Editing a minibinder against a MerR-type helix-turn-helix protein

The target is an HTH merR-type domain-containing protein from Actinomycetota, possibly just one domain of the full protein. Its sequence is: MAASRQVDLLEPIDLAEHLGKVELYLGQVCQIAGISKMQLDYWTNKAQIPTKGRKQRIYDIDALETVMLIKQAKDKGLNLGAAIDAARRFREQGPTAPRPEESV

The binder is an 88-residue minibinder that starts as: SLSEEERAKMVKELGEKFKKLKKELESMSEKERVKFVKEAAKGDPEIEPDDIFDLVDAVQSGKDPVELSDARLLNKMRIINLIEKANQ

A model of the two together, with the target as the first chain:
């Protein structure tokens, strides 16, 4: 029996609406960012990345983004201290920071 | 950055050091490896623990040094030489 083309029943999911609800454990963050558990533990402490939970660290989407920015900077050759500084500045100053528009 | 000749020489030398360190790490339990990393980073301000984590991961995964950028190659050579010196 040929599979029906049920893909026509599906609609795009607005992931941005739901990403604020995402909670990830350390192992999942390691998989996404491509780093070891020892590295993530060290980075989390060194960069003082906010996490939740007592026995297991829970990373929200903002924490995940910080880890991925640190990894990006390290992949470009920055040492960890410089990578942490770059990630913080990127998130604080942000390319998304609005610029005043001049108007008449 | 490195010339082609400098890079080839360093890739060969680091490869030999990776094989030696891999044998040492294989003789250790997981707890002993964690202790090794902590002791290697202990008290030396020139050794960033994260660089040791990167080195151990590359060695245990069997990474070929030829795959590394010049910056990563130089850094791993520096870290492995510092660890060897500390163990003398």
């Amino acid at each position: 029996m040929a599979a029906s083309r049920q893909v026509d029943l599906l609609e795009p999911i607005d992931l941005a609406e739901h990403l604020g609800k995402v909670e990830l454990y350390l192992g999942q963050v390691c998989q996404i960012a491509g780093i070891s558990k020892m590295q993530l533990d060290y980075w989390t402490n060194k960069a003082q990345i906010p996490t939740k939970g007592r026995k297991q660290r829970i990373y929200d989407i903002d924490a995940l983004e910080t880890v991925m920015l640190i990894k990006q900077a390290k992949d470009k050759g920055l040492n960890l201290g410089a990578a942490i500084d770059a990630a913080r500045r990127f998130r604080e100053q942000g390319p998304t920071a609005p610029r005043p528009e001049e108007s008449v | 950055s490195l010339s082609e000749e400098e890079r080839a020489k360093m890739v060969k030398e680091l490869g030999e050091k990776f094989k030696k360190l891999k044998k040492e790490l294989e003789s250790m339990s997981e707890k002993e490896r964690v202790k090794f990393v902590k002791e290697a980073a202990k008290g030396d301000p020139e050794i960033e623990p994260d660089d040791i984590f990167d080195l151990v991961d590359a060695v245990q995964s069997g990474k070929d040094p030829v795959e590394l950028s010049d910056a990563r190659l130089l850094n791993k050579m520096r870290i492995i030489n510092l660890i060897e010196k500390a163990n003398q």

The site on the target is mostly helical. K37, M38, Q39, Y42, W43, K46, K74, D75 and L80 lie in helices, and S36 and G77 in loops, so the surface mixes hydrophobic and aromatic side chains with polar and charged ones. All structures and binding outcomes here come from computation, and none has been measured.

In the starting model, binder helix 3 makes most of the contacts, through P49, D50, F53 and D54. Around it, binder V34 rests against target M38, binder E48 meets target Y42, and binder R72 hydrogen-bonds to the backbone of target K74. Each round makes one edit to the reference, the best design so far.

In round 1, S to L at position 69 of the binder is predicted to weaken binding to the target. This loop serine has no stable contact with the target, and the leucine variant cannot be placed on it reliably, so the contacts offer no explanation. The starting design remains the reference.

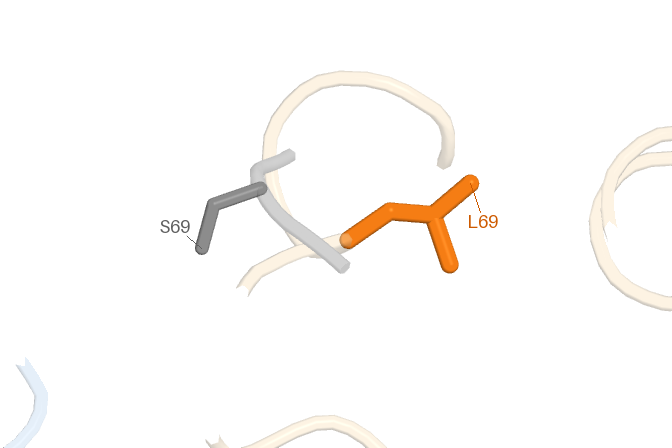
S to L at position 69, with the variant laid onto the earlier pose, the old side chain gray and the new one orange; target residues, blue in these close-ups, are too distant to be drawn. These views use one predicted model apiece and draw its polar contacts as dashes; the text goes by what most predictions agree on, which may be fewer bonds.

In round 2, predicted binding after F to V at position 53 deteriorates. The phenylalanine lies against target M38, Q39 and Y42, and with valine the model finds no convincing arrangement of the complex. Valine may be too small to cover that patch, and the edit is dropped.

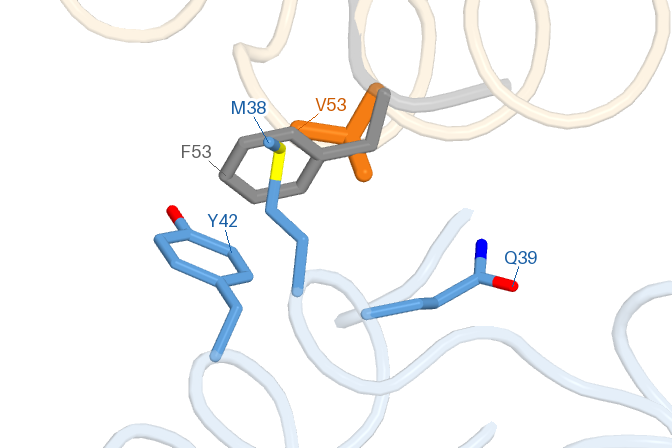
F to V at position 53, with target M38, Q39 and Y42.

Round 3 tries D to N at position 50, and predicted affinity goes sharply down. The aspartate hydrogen-bonds to target Q39 and W43, sits against Y42, W43 and L80, and forms a salt bridge with K74. Asparagine has nearly the same shape but gives no dependable pose. It removes the charge and replaces an acceptor with a donor, either of which could upset this network. The aspartate stays.

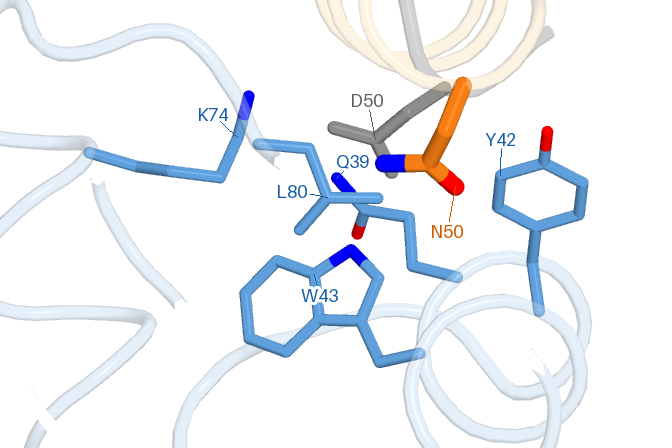
D to N at position 50, with target Q39, Y42, W43, K74 and L80.

When E to P at position 48 is applied in round 4, binding is expected to weaken. From the loop before helix 3, the glutamate leans on target Y42 and hydrogen-bonds to it. The variant's placement is uncertain, but a proline side chain cannot make that bond and may also constrain the loop. The reference is unchanged.

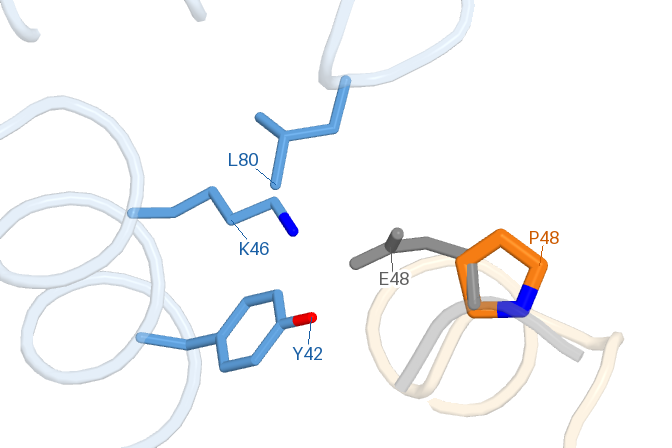
E to P at position 48, with target Y42, K46 and L80.

In round 5, D to W at position 54 weakens modelled binding. The aspartate hydrogen-bonds to target Q39 and pairs with the charge of K74, while the tryptophan variant has no well-defined pose. A bulky, neutral ring is probably a poor match for those polar partners, and the edit is set aside.

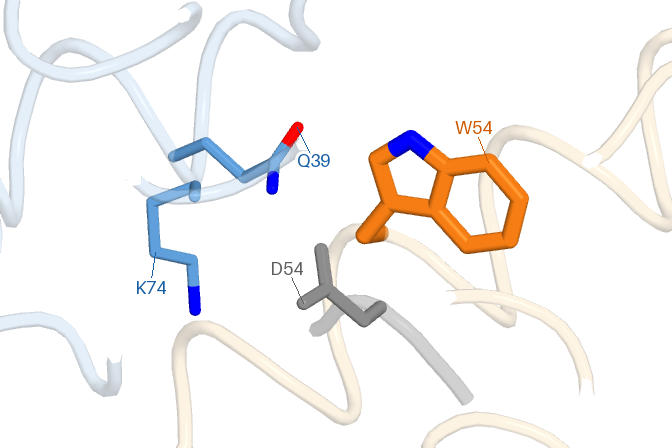
D to W at position 54, with target Q39 and K74.

In round 6, predicted binding after F to I at position 53 improves greatly. Isoleucine touches the same target residues as phenylalanine, M38, Q39 and Y42, and the differences appear around it. Binder D57 gains a hydrogen bond to target S36, and binder R72 gains one to the backbone of target D75, although binder D50 no longer packs against target W43. My reading is that isoleucine fills the patch better than valine while letting the helix settle more comfortably than a ring does. This variant becomes the reference.

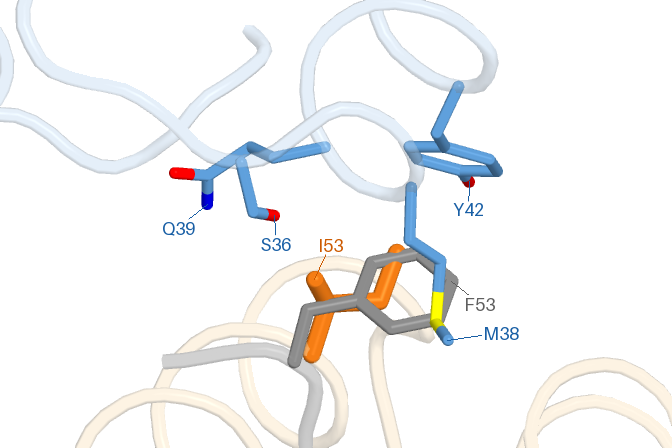
F to I at position 53, with target S36, M38, Q39 and Y42.

Round 7 brings G to L at position 43, and computed affinity goes up. Neither residue, in binder helix 2, makes a lasting contact with the target, and binder V34 loses its contact with target M38, so the interface does not explain the gain. Leucine favors a helix more than glycine does and may steady the binder's fold. The reference now carries both I53 and L43.

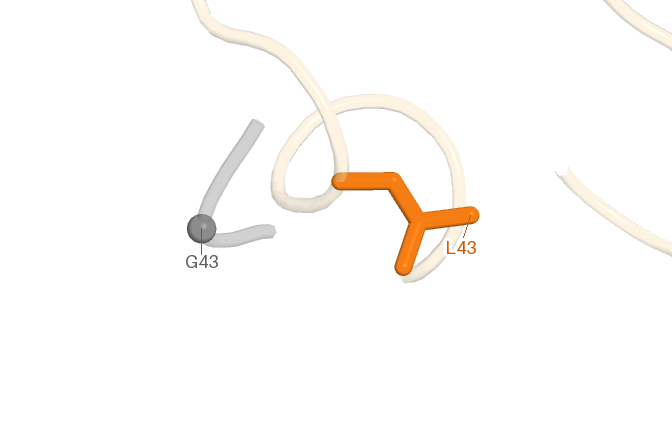
G to L at position 43, with the old binder laid onto the new pose and no target residue near enough to draw.

When D to H at position 57 is applied in round 8, binding is expected to weaken greatly. The aspartate, in helix 3, hydrogen-bonds to target S36, whereas histidine only rests against it. Simple contact seems a poor substitute for the carboxylate's bond, and the reference keeps D57.

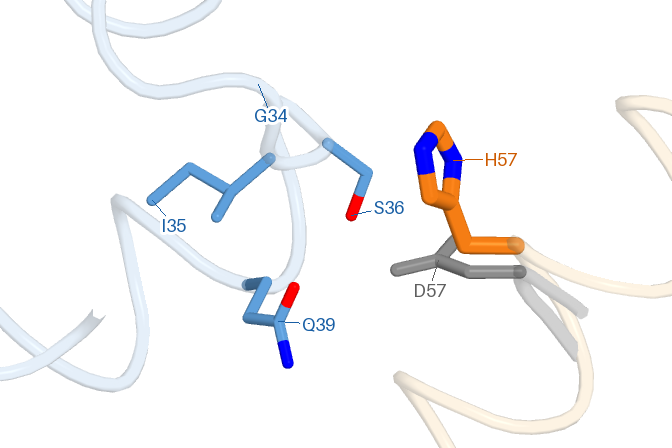
D to H at position 57, with target G34, I35, S36 and Q39.

In round 9, S to L at position 69, now on the updated reference, is predicted to weaken binding severely. Neither side chain engages the target, but binder R72 loses its hydrogen bond to the backbone of target K74. The loop may help position the neighboring helix 4, which carries R72. The serine is retained.

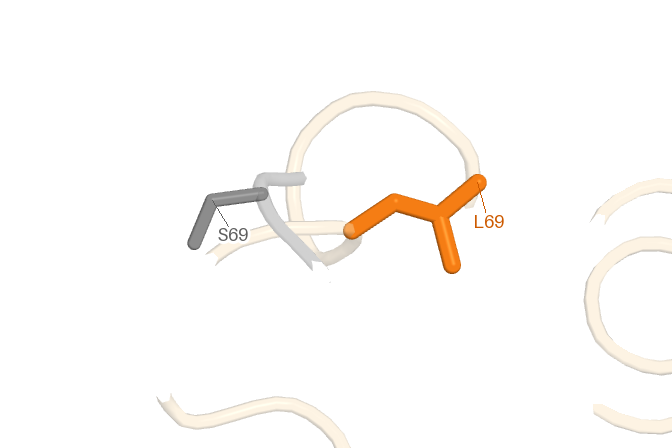
S to L at position 69, with the old binder laid onto the new pose and no target residue near enough to draw.

In round 10, modelled binding after D to E at position 57 deteriorates. Glutamate keeps the hydrogen bond to target S36 and also presses against that residue. Keeping the bond may be why it costs less than histidine, while its extra methylene probably fits the gap less well than aspartate. The edit is not kept.

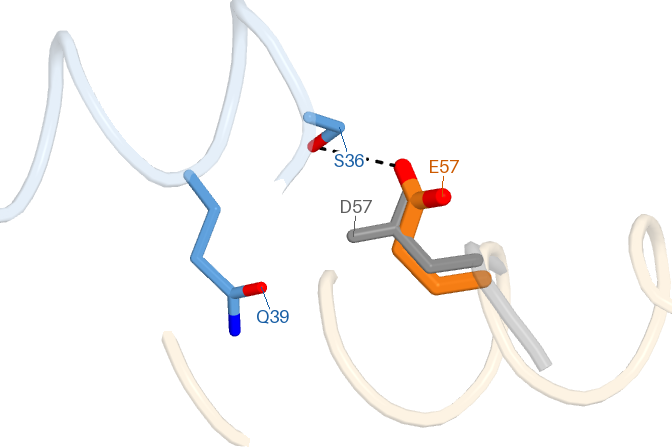
D to E at position 57, with target S36 and Q39.

Round 11 tries I to Y at position 53, and predicted affinity falls steeply. Tyrosine still covers target M38, Q39 and Y42, and binder D50 regains its packing against target W43, but the bond from binder D57 to target S36 disappears. This resembles the starting arrangement and suggests that a ring here holds D57 away from its partner. Isoleucine stays.

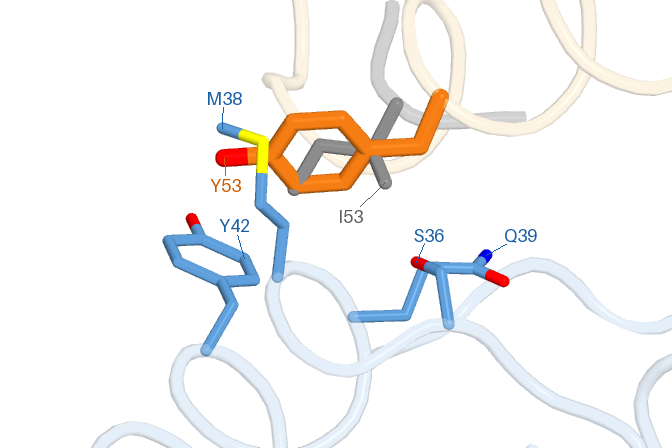
I to Y at position 53, with target S36, M38, Q39 and Y42.

When E to D at position 48 is applied in round 12, the hold on the target is expected to weaken greatly. The shorter side chain leaves target Y42, instead forming a salt bridge with K74, touching N79 and hydrogen-bonding to the backbone of L80. The whole pose shifts. Binder V37 moves from target M38 to Y42, and binder D50 trades its packing against target Y42 and L80 for W43 and K74. The new contacts apparently do not make up for the old, so glutamate's reach seems to matter. The reference stands.

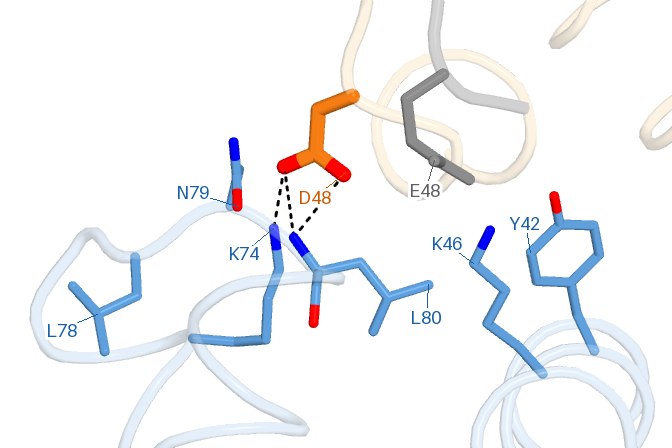
E to D at position 48, with target Y42, K46, K74, L78, N79 and L80.

In round 13, P to F at position 49 weakens computed binding. Both residues lie against target Y42 from the start of helix 3, but with phenylalanine, binder E48 loses its hydrogen bond and its packing with that tyrosine. The ring may crowd its neighbor, or the proline may be needed to shape the backbone. The proline is kept.

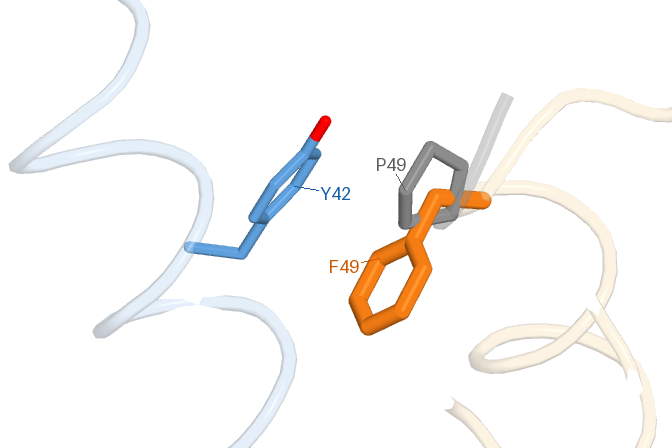
P to F at position 49, with target Y42.

In round 14, predicted binding after I to F at position 53 deteriorates sharply. The original residue again meets target M38, Q39 and Y42, and binder V34 recovers its contact with target M38, but binder D57 lets go of target S36. Both aromatic residues thus cost the same bond, which supports a link between positions 53 and 57. The reference keeps I53.

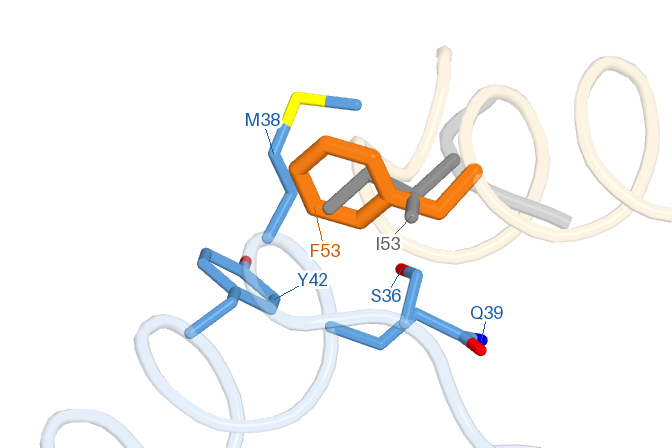
I to F at position 53, with target S36, M38, Q39 and Y42.

Round 15 makes D to E at position 50, and modelled affinity goes far down. Glutamate preserves the hydrogen bonds to target Q39 and W43, the salt bridge to K74 and the contacts with Y42 and L80, and it adds packing against W43. The only visible loss is the packing of binder E48 against target Y42. That hardly accounts for so large a drop, though the longer chain may be strained in reaching the same partners. The edit is dropped.

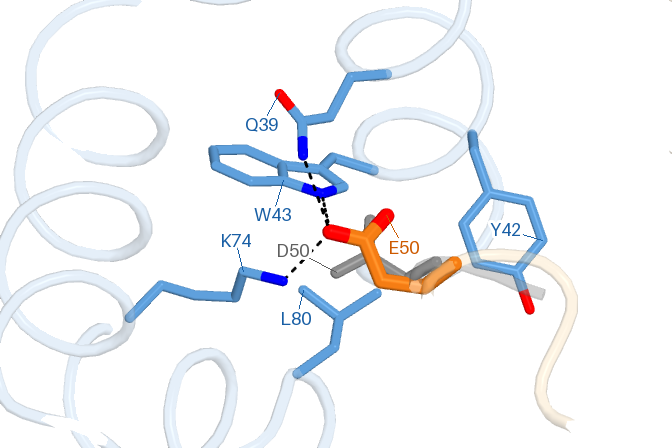
D to E at position 50, with target Q39, Y42, W43, K74 and L80.

When I to M at position 53 is applied in round 16, binding is expected to weaken. Methionine touches target M38, Q39 and Y42 just as isoleucine does, so the contacts do not separate them. A flexible chain may be easier to accommodate than a ring, yet less snug than the branched isoleucine, which remains in place.

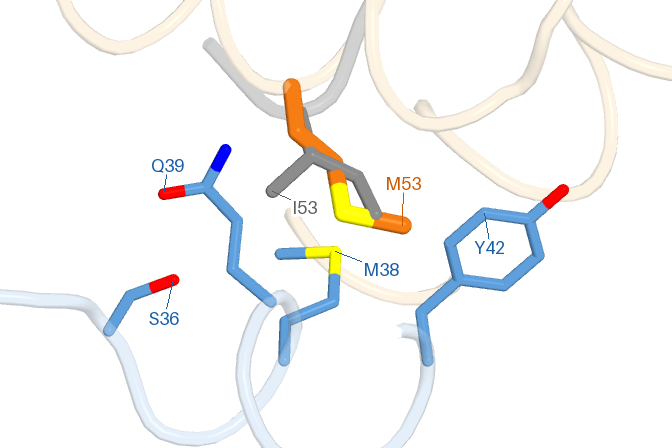
I to M at position 53, with target S36, M38, Q39 and Y42.

In round 17, E to K at position 67 leaves predicted binding about as it is. This binder loop position has no persistent contact with the target in either form, which is consistent with its tolerating a charge reversal. The reference does not change.

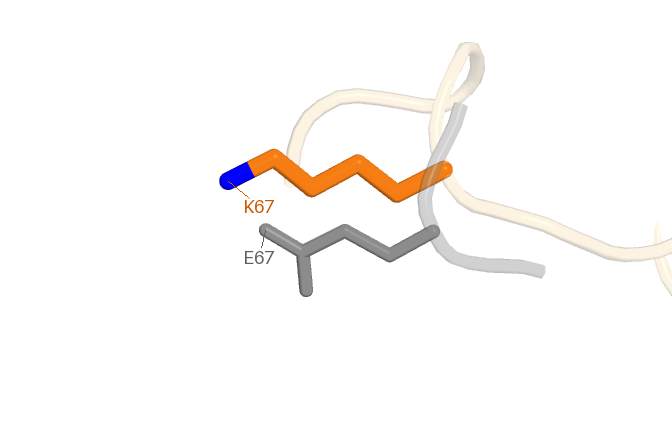
E to K at position 67, with no target residue near enough to draw.

In round 18, computed binding after D to S at position 50 deteriorates. Serine still touches target Y42 and L80 but gives up the hydrogen bonds to Q39 and W43 and the salt bridge to K74. Binder R72 now lies close to the like charge of target K74, binder E48 stops packing against target Y42, and binder D57 loses its bond to target S36 while coming against Q39. Losing the carboxylate plausibly loosens the whole network, although the contacts do not explain why serine costs less than glutamate. The aspartate stays.

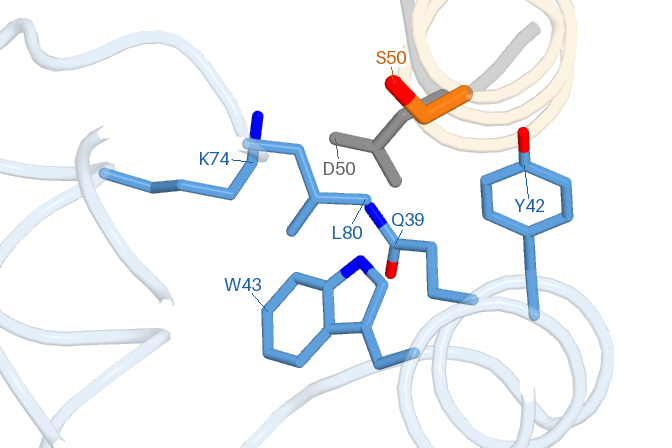
D to S at position 50, with target Q39, Y42, W43, K74 and L80.

The best design is the reference from round 7, carrying F to I at position 53 and G to L at position 43. It is predicted to bind far better than the starting design, and its interface is modelled with confidence. Its sequence is: SLSEEERAKMVKELGEKFKKLKKELESMSEKERVKFVKEAAKLDPEIEPDDIIDLVDAVQSGKDPVELSDARLLNKMRIINLIEKANQ

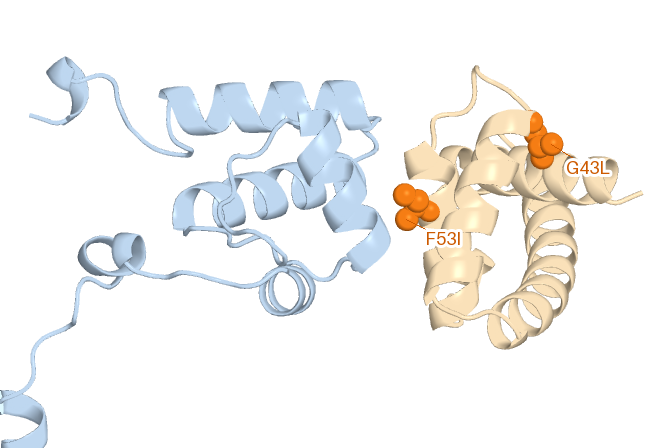
The whole final complex, with the target pale blue, the binder pale orange and the side chains that differ from the start as orange spheres.

Against this target, the predictions favor a binder helix that presents short acidic side chains around a medium-sized aliphatic one. Binder D50 engages target Q39, W43 and K74, binder D54 shares Q39 and K74, and binder D57 reaches target S36. At position 53, facing target M38, Q39 and Y42, isoleucine does best of the residues tried. Binder E48 and P49 hold target Y42. The final model also has binder E30 in a salt bridge with target K37, binder V37 against target M38 and binder R72 bonded to the backbone of target K74, though no edit tests these directly. Away from the interface, the predictions prefer leucine to glycine at binder position 43 and serine to leucine at 69.

They disfavor aromatic rings at binder position 53, along with valine or methionine there, and bulky replacements at 49, 54 or 57. They also disfavor removing the carboxylate at 48, 50, 54 or 57. At 48, 50 and 57, even exchanging aspartate and glutamate lowers predicted binding, so the length of each acidic side chain needs to be preserved along with its charge.